The target is the mRNA interferase MqsR from Pseudomonadota: MEKGTPHCKLPVVKALVEAGQVRATASAFSGARDLGIDDLDGMCAVVLALTGADFYKSMTTHADHRVWQDVYRGKTPCGDEVYLKLTVIDGVLIVSFKEL

The starting binder is a nanobody (VHH): QVQLQESGGGLVQAGGSLRLSCAASGRTFSRYNMGWFRQAPGKEREFVATINASGGDTYYTDSVKGRFTISRDNAKNTVYLQMNSLKPDDTAVYYCAASDIPNLLGDDEDYYDYWGQGTQVTVSS

Predicted starting complex, target first:
Amino acid sequence: MEKGTPHCKLPVVKALVEAGQVRATASAFSGARDLGIDDLDGMCAVVLALTGADFYKSMTTHADHRVWQDVYRGKTPCGDEVYLKLTVIDGVLIVSFKEL
Amino acid sequence: QVQLQESGGGLVQAGGSLRLSCAASGRTFSRYNMGWFRQAPGKEREFVATINASGGDTYYTDSVKGRFTISRDNAKNTVYLQMNSLKPDDTAVYYCAASDIPNLLGDDEDYYDYWGQGTQVTVSS
């Protein structure tokens, strides 16, 4: 399923990130490194710079329609466009972080 | 940390069957959601099937529904893929993958942090 509004409001996501309640998958770390971002703090800076205009879509996994994922088109400090997929499950999980 | 090793691949005629196994080493296999992915030459790796940690929930890509069955034996630290009614289009390297994200059954490879080395399955016409 898909929808055009964030499942978790961006201010809530940012508050969790600022509180340190954030982690990332190995795939997200790998994509971040390809974009010149070496650690979670760098990925979090991209999340904290997001605005509502950066939101792309929200969608469930096909395996579980109760699990929503919010997708943003962000930017690195160098200006590279980032496909950023996150979900809120016991904090923020950065699922995907890769060049758009 | 978990290490995964696939086995059971090989050459089989169309319409045949094959059972893949994935043995896990590590102390917490029963906590992992497990998945099978495959990659044909020149194509991107694609999702095949997933099973949650308890074995109670499964999900399959449409092209294998009714033909493939994922199962697990947590006492043996092993996940299986039973492949029936095989087609030439099923030819690929099959990868076992594990995710330690609780309560999240994903069909996207980005959810899986741990991967085996793959086993070749070749289906002849």

The site on MqsR combines strand residues, including Arg23, Lys85, Leu93, Val95 and Ser96, with helical Ala26 and Ser27 and loop residues such as His62, Ala63 and Ile89. The binder engages it mainly through CDR3, joined by Tyr59 of CDR2. All mutations are in the binder, and numbering runs sequentially along each chain, without an antibody scheme. All structures and outcomes are computed predictions, with no experimental confirmation.

## Trial 1: Asp107→Tyr

Asp107→Tyr gives a worse predicted binder. The aspartate hydrogen-bonds to target His62 and rests against it, whereas the tyrosine variant cannot be placed reliably. A large neutral ring may be a poor substitute for a compact carboxylate beside this loop.

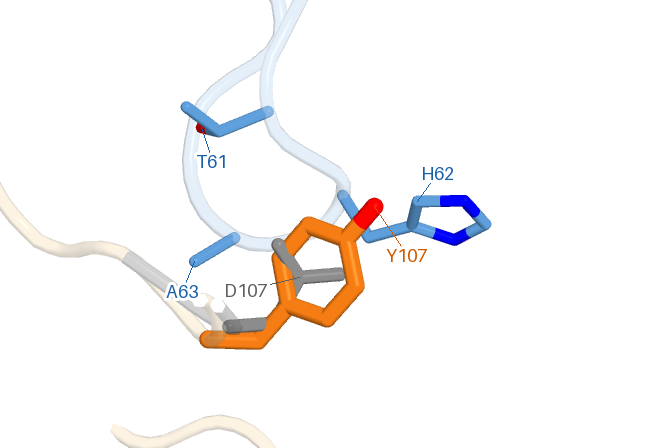
Asp107→Tyr, with the old side chain in gray, the new one in orange, and target Thr61, His62 and Ala63 in blue. The close-ups each come from a single predicted structure, whose polar contacts are dashed; the description keeps to bonds found in a majority of the models.

## Trial 2: Leu105→Ile

Following Leu105→Ile, the modelled complex is about equally stable. Both isomers lie against target Ala63. Binder Asp107 gains a hydrogen bond to the target's His62 backbone and binder Tyr111 reaches target Leu93, but with no clear benefit, so leucine stays.

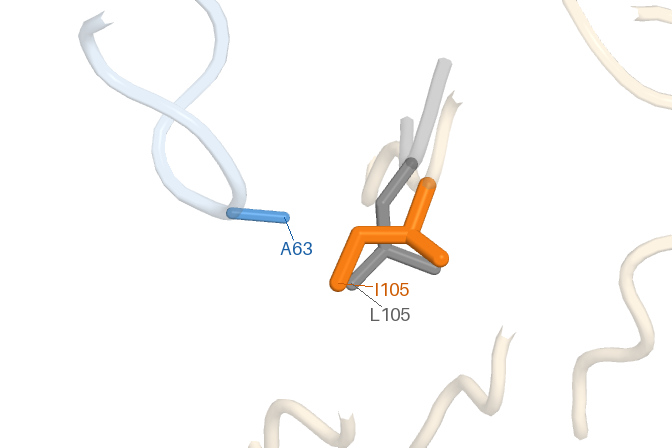
Leu105→Ile beside target Ala63.

## Trial 3: Asp110→Phe

Asp110→Phe reads as a large loss for predicted binding. The aspartate hydrogen-bonds to target Ser27 and Ser96, linking a helix to a strand. The variant has no dependable pose, plausibly because a phenyl ring adds bulk and cannot replace those bonds.

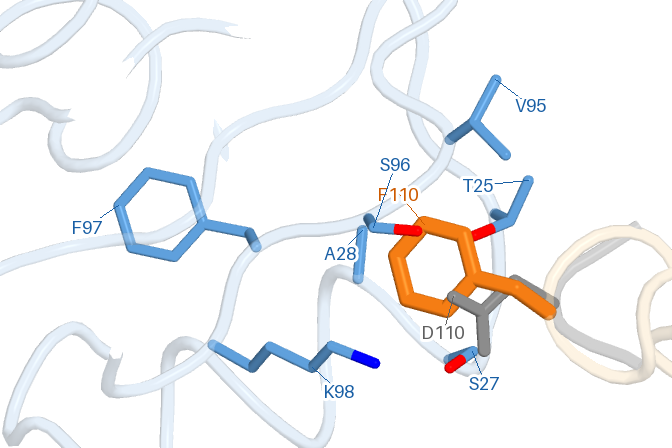
Asp110→Phe laid onto the earlier design's pose, near target Ser27, Val95 and Ser96.

## Trial 4: Tyr59→Leu

As a variant of the current lead, Tyr59→Leu is predicted to bind more weakly. Tyrosine sits against target His62 and Ala63, while the leucine variant's placement is uncertain. Hydrophobicity alone seems insufficient to replace the flat ring.

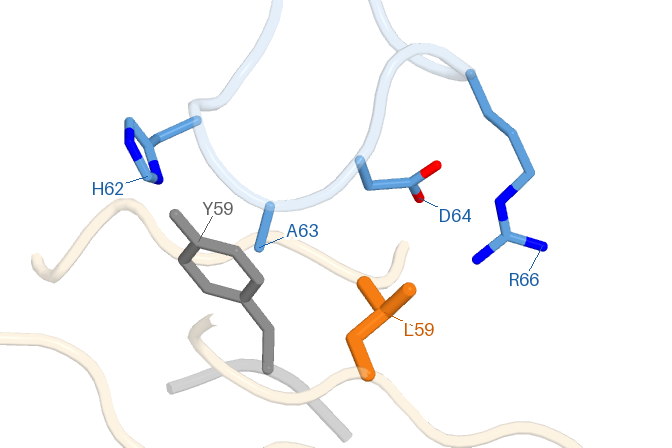
Tyr59→Leu with target His62, Ala63, Asp64 and Arg66.

## Trial 5: Tyr111→Val

Tyr111→Val makes essentially no change in predicted binding. Tyrosine contacts target Thr61, Gln69 and Val95 and hydrogen-bonds to Gln69; valine only grazes Val95. A new salt bridge between binder Asp110 and target Lys98 may offset the loss. The starting design remains the current lead.

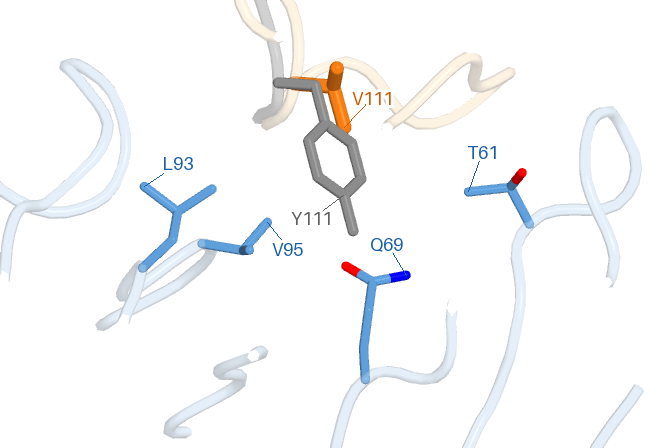
Tyr111→Val among target Thr61, Gln69, Leu93 and Val95.

## Trial 6: Ile101→Phe

Following Ile101→Phe, the complex is predicted to be more stable. Isoleucine meets only target Leu93, while phenylalanine also covers Arg23 and Thr25. The broader ring probably buries more surface, and aromatic rings often pair well with arginine. Binder Leu104 also gains contact with target Thr87, and binder Asp107 bonds to the target's His62 backbone. This variant becomes the current lead.

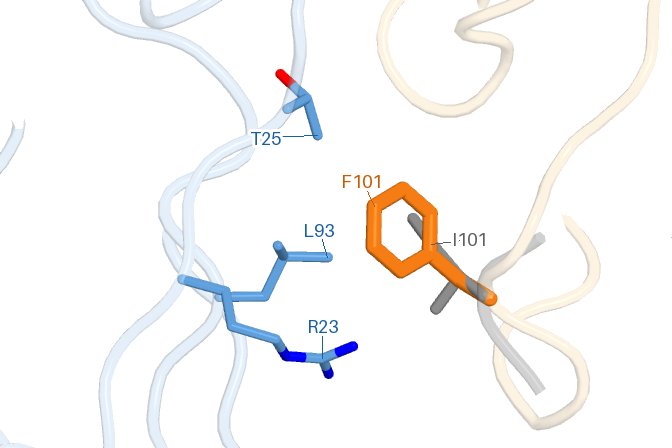
Ile101→Phe with target Arg23, Thr25 and Leu93.

## Trial 7: Asn103→Tyr

Asn103→Tyr amounts to a large loss for computed binding. Asparagine only brushes target Val67 and Ile89, and the variant yields no trustworthy pose. Such light contacts do not explain the drop, though the ring might crowd the site or reshape CDR3.

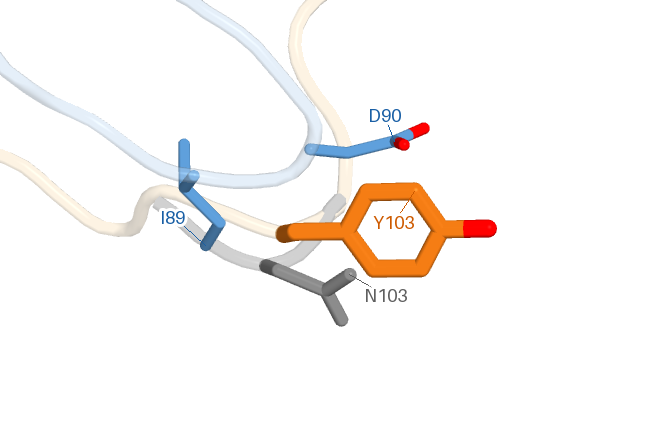
Asn103→Tyr near target Ile89 and Asp90.

## Trial 8: Asp113→Glu

Compared with the current lead, Asp113→Glu is expected to bind far more weakly. Aspartate nestles against target Ala26 and hydrogen-bonds to its backbone; the glutamate variant cannot be positioned with confidence. Since the charge is unchanged, side-chain length probably matters here.

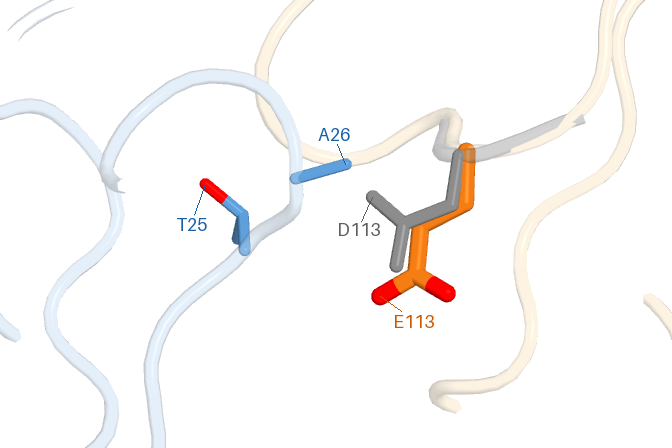
Asp113→Glu beside target Thr25 and Ala26.

## Trial 9: Tyr59→Asn

Tyr59→Asn yields a worse binder in the prediction. Asparagine keeps contact with target Ala63 but trades the ring's packing against His62 for a hydrogen bond to that residue's backbone. The bond apparently does not repay the lost aromatic surface.

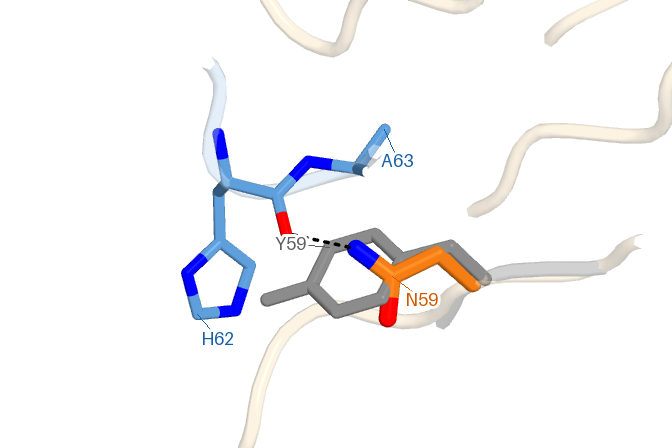
Tyr59→Asn beside target His62 and Ala63.

## Trial 10: Asp113→Thr

After Asp113→Thr, the modelled complex is less stable. Threonine scarcely reaches target Ala26 and loses the hydrogen bond to its backbone, while binder Asp107 loses its bond to the target's His62 backbone. A short, branched alcohol seems unable to stand in for this carboxylate.

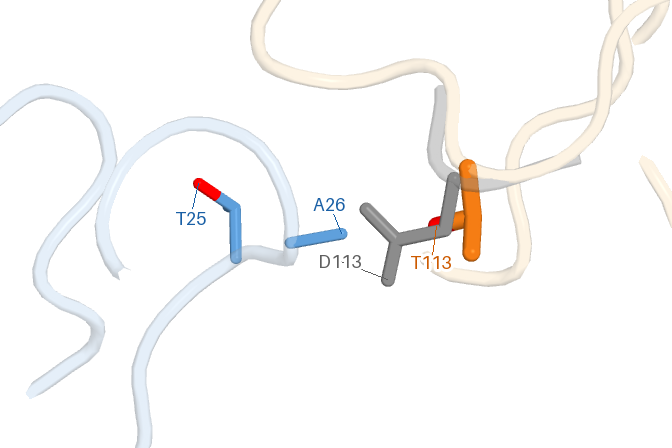
Asp113→Thr with target Thr25 and Ala26.

## Trial 11: Asp108→Glu

Asp108→Glu comes out as a gain for predicted binding. Both acids form a salt bridge with target Lys85, and binder Asp107 now adds a hydrogen bond to the target's Ala63 backbone. The extra methylene may preserve the bridge while letting the neighboring residue settle better. Glu108 joins Phe101 in the current lead.

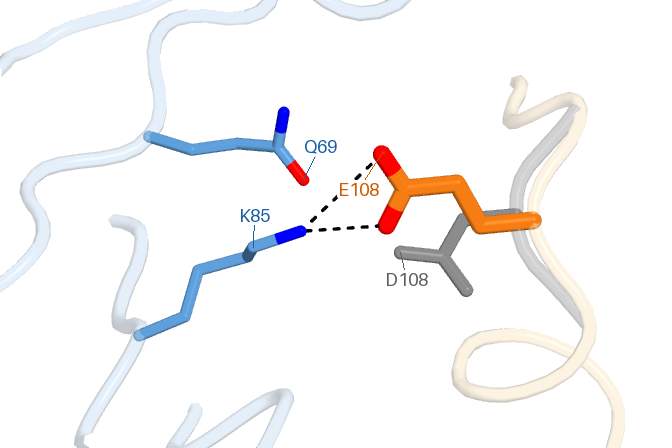
Asp108→Glu with target Gln69 and Lys85.

## Trial 12: Tyr59→Gln

As a variant of the current lead, Tyr59→Gln is a far weaker predicted binder. Glutamine touches target Ala63 and bonds to its backbone, but gives up His62. Hydrogen bonds from binder Leu105 to target Thr61 and from binder Asp107 to the target's His62 side chain also disappear. Gains elsewhere, including a bond from binder Glu108 to target Gln69, apparently cannot make up for the disturbed loop contacts.

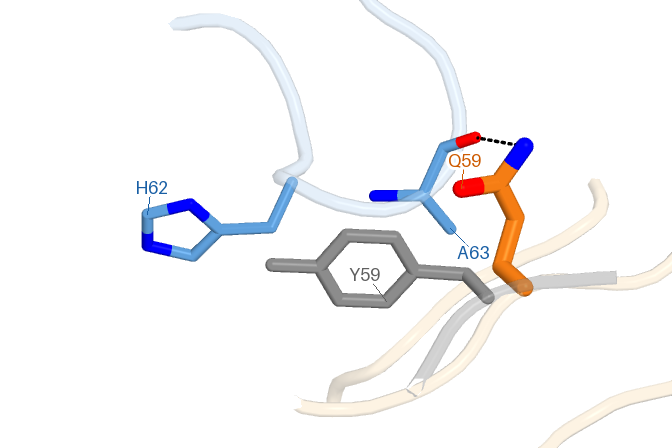
Tyr59→Gln beside target His62 and Ala63.

## Trial 13: Asp57→Glu

Asp57→Glu leaves predicted binding about the same. In CDR2, aspartate hardly reaches target Arg66. The longer glutamate forms a salt bridge with it but also approaches the target's negative Asp64, so attraction and repulsion may cancel. Aspartate stays.

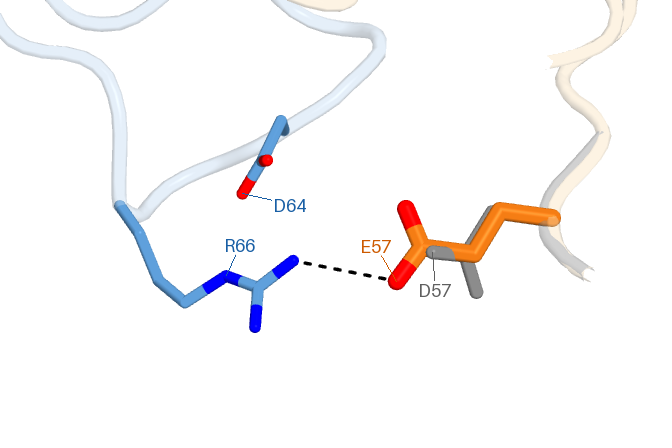
Asp57→Glu with target Asp64 and Arg66.

## Trial 14: Leu105→Ile

Following Leu105→Ile, now alongside Phe101 and Glu108, the computed complex is less stable. Here leucine contacts target Ala63 and makes a backbone hydrogen bond to target Thr61; isoleucine loses both and meets Asp64 instead. The same mutation is neutral in trial 2, so branching near the backbone may become costly once there is a backbone bond to disrupt.

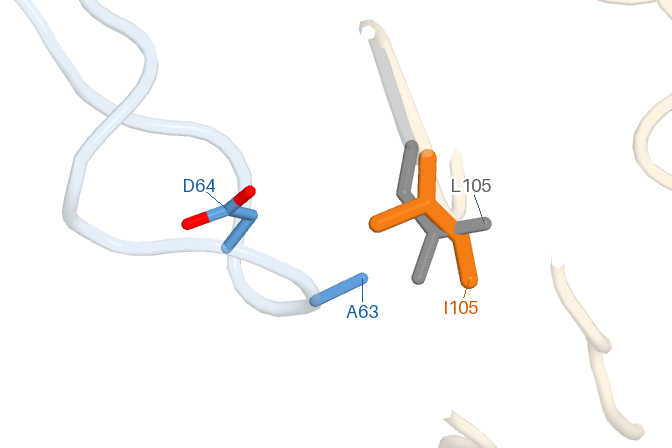
Leu105→Ile near target Ala63 and Asp64.

## Trial 15: Asp110→Asn

Asp110→Asn registers as a loss for predicted binding. Asparagine keeps the hydrogen bond to target Ser96, but bonds to Ser27 through its own backbone and no longer packs against Ser27 or Val95. Binder Asp107 also loses both bonds to the target backbone. With size nearly unchanged, the carboxylate itself appears important.

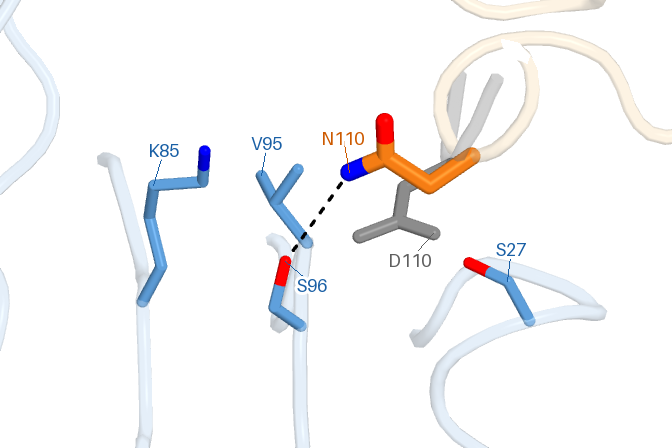
Asp110→Asn among target Ser27, Lys85, Val95 and Ser96.

## Trial 16: Asp113→Trp

Relative to the current lead, Asp113→Trp is predicted to bind far more weakly. No reliable arrangement of the complex emerges. The bulky indole probably cannot reproduce aspartate's close fit and hydrogen bond at the backbone of target Ala26.

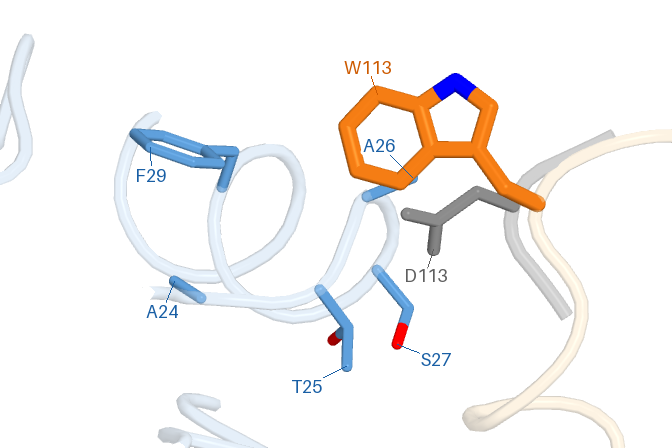
Asp113→Trp near target Thr25, Ala26, Ser27 and Phe29.

## Trial 17: Asp107→Leu

Asp107→Leu gives a far worse predicted binder. Leucine lies against target His62 and Ala63 but cannot make aspartate's hydrogen bonds to their backbones or to the histidine side chain. Binder Leu105 also loses its bond to target Thr61. Together with the tyrosine result, this suggests that the loop needs a compact polar partner here.

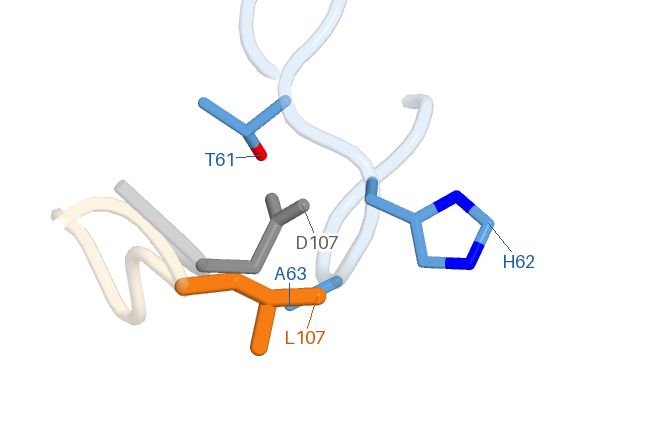
Asp107→Leu with target Thr61, His62 and Ala63.

## Trial 18: Leu104→Val

Following Leu104→Val, the modelled complex is more stable. Leucine presses against target Val67, Thr87 and Ile89, whereas valine only skims these and Leu93. Meanwhile binder Asp100 gains a salt bridge and a backbone hydrogen bond with target Arg23, and binder Tyr111 reaches target Leu93. The smaller side chain may let the rest of CDR3 seat better, and the mutation is kept.

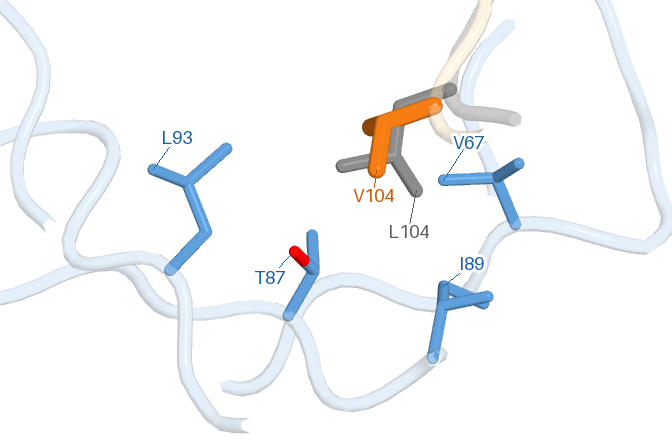
Leu104→Val among target Val67, Thr87, Ile89 and Leu93.

## The final design and what MqsR favors

The best design carries Ile101→Phe, Leu104→Val and Asp108→Glu. It has a confidently modelled interface and is predicted to bind far better than the start.

Its sequence is: QVQLQESGGGLVQAGGSLRLSCAASGRTFSRYNMGWFRQAPGKEREFVATINASGGDTYYTDSVKGRFTISRDNAKNTVYLQMNSLKPDDTAVYYCAASDFPNVLGDEEDYYDYWGQGTQVTVSS

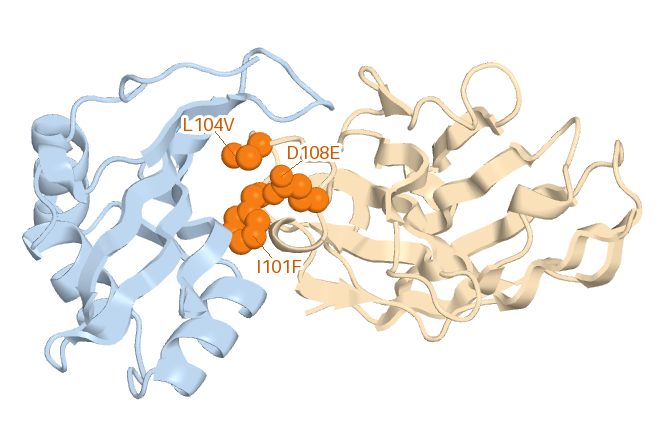
The whole final complex, with the target in pale blue, the binder in pale orange and the side chains that differ from the start as orange spheres.

The predictions favor three binder aspartates as hydrogen-bonding anchors: Asp107 at target His62 and Ala63, Asp110 at target Ser27 and Ser96, and Asp113 at the backbone of target Ala26. Every replacement tried at these positions fares worse, even conservative ones. Other binder acids pair with the target's positive charges in the final model: Glu108 with Lys85, Asp100 with Arg23 and Asp57 with Arg66. The preferred length depends on the position, since glutamate helps at 108, is neutral at 57 and is very costly at 113.

For packing, the predictions favor aromatic rings at binder position 59, against target His62 and Ala63, and at 101, across target Arg23, Thr25 and Leu93. They prefer the smaller valine at binder position 104, and leucine at 105 once its backbone bond is present. Binder Tyr111 makes broad contact, yet valine does about as well in the starting design. The changes to avoid are bulky hydrophobic residues at the aspartate anchors, tyrosine at binder position 103, and loss of the Tyr59 ring, even in exchange for a hydrogen bond.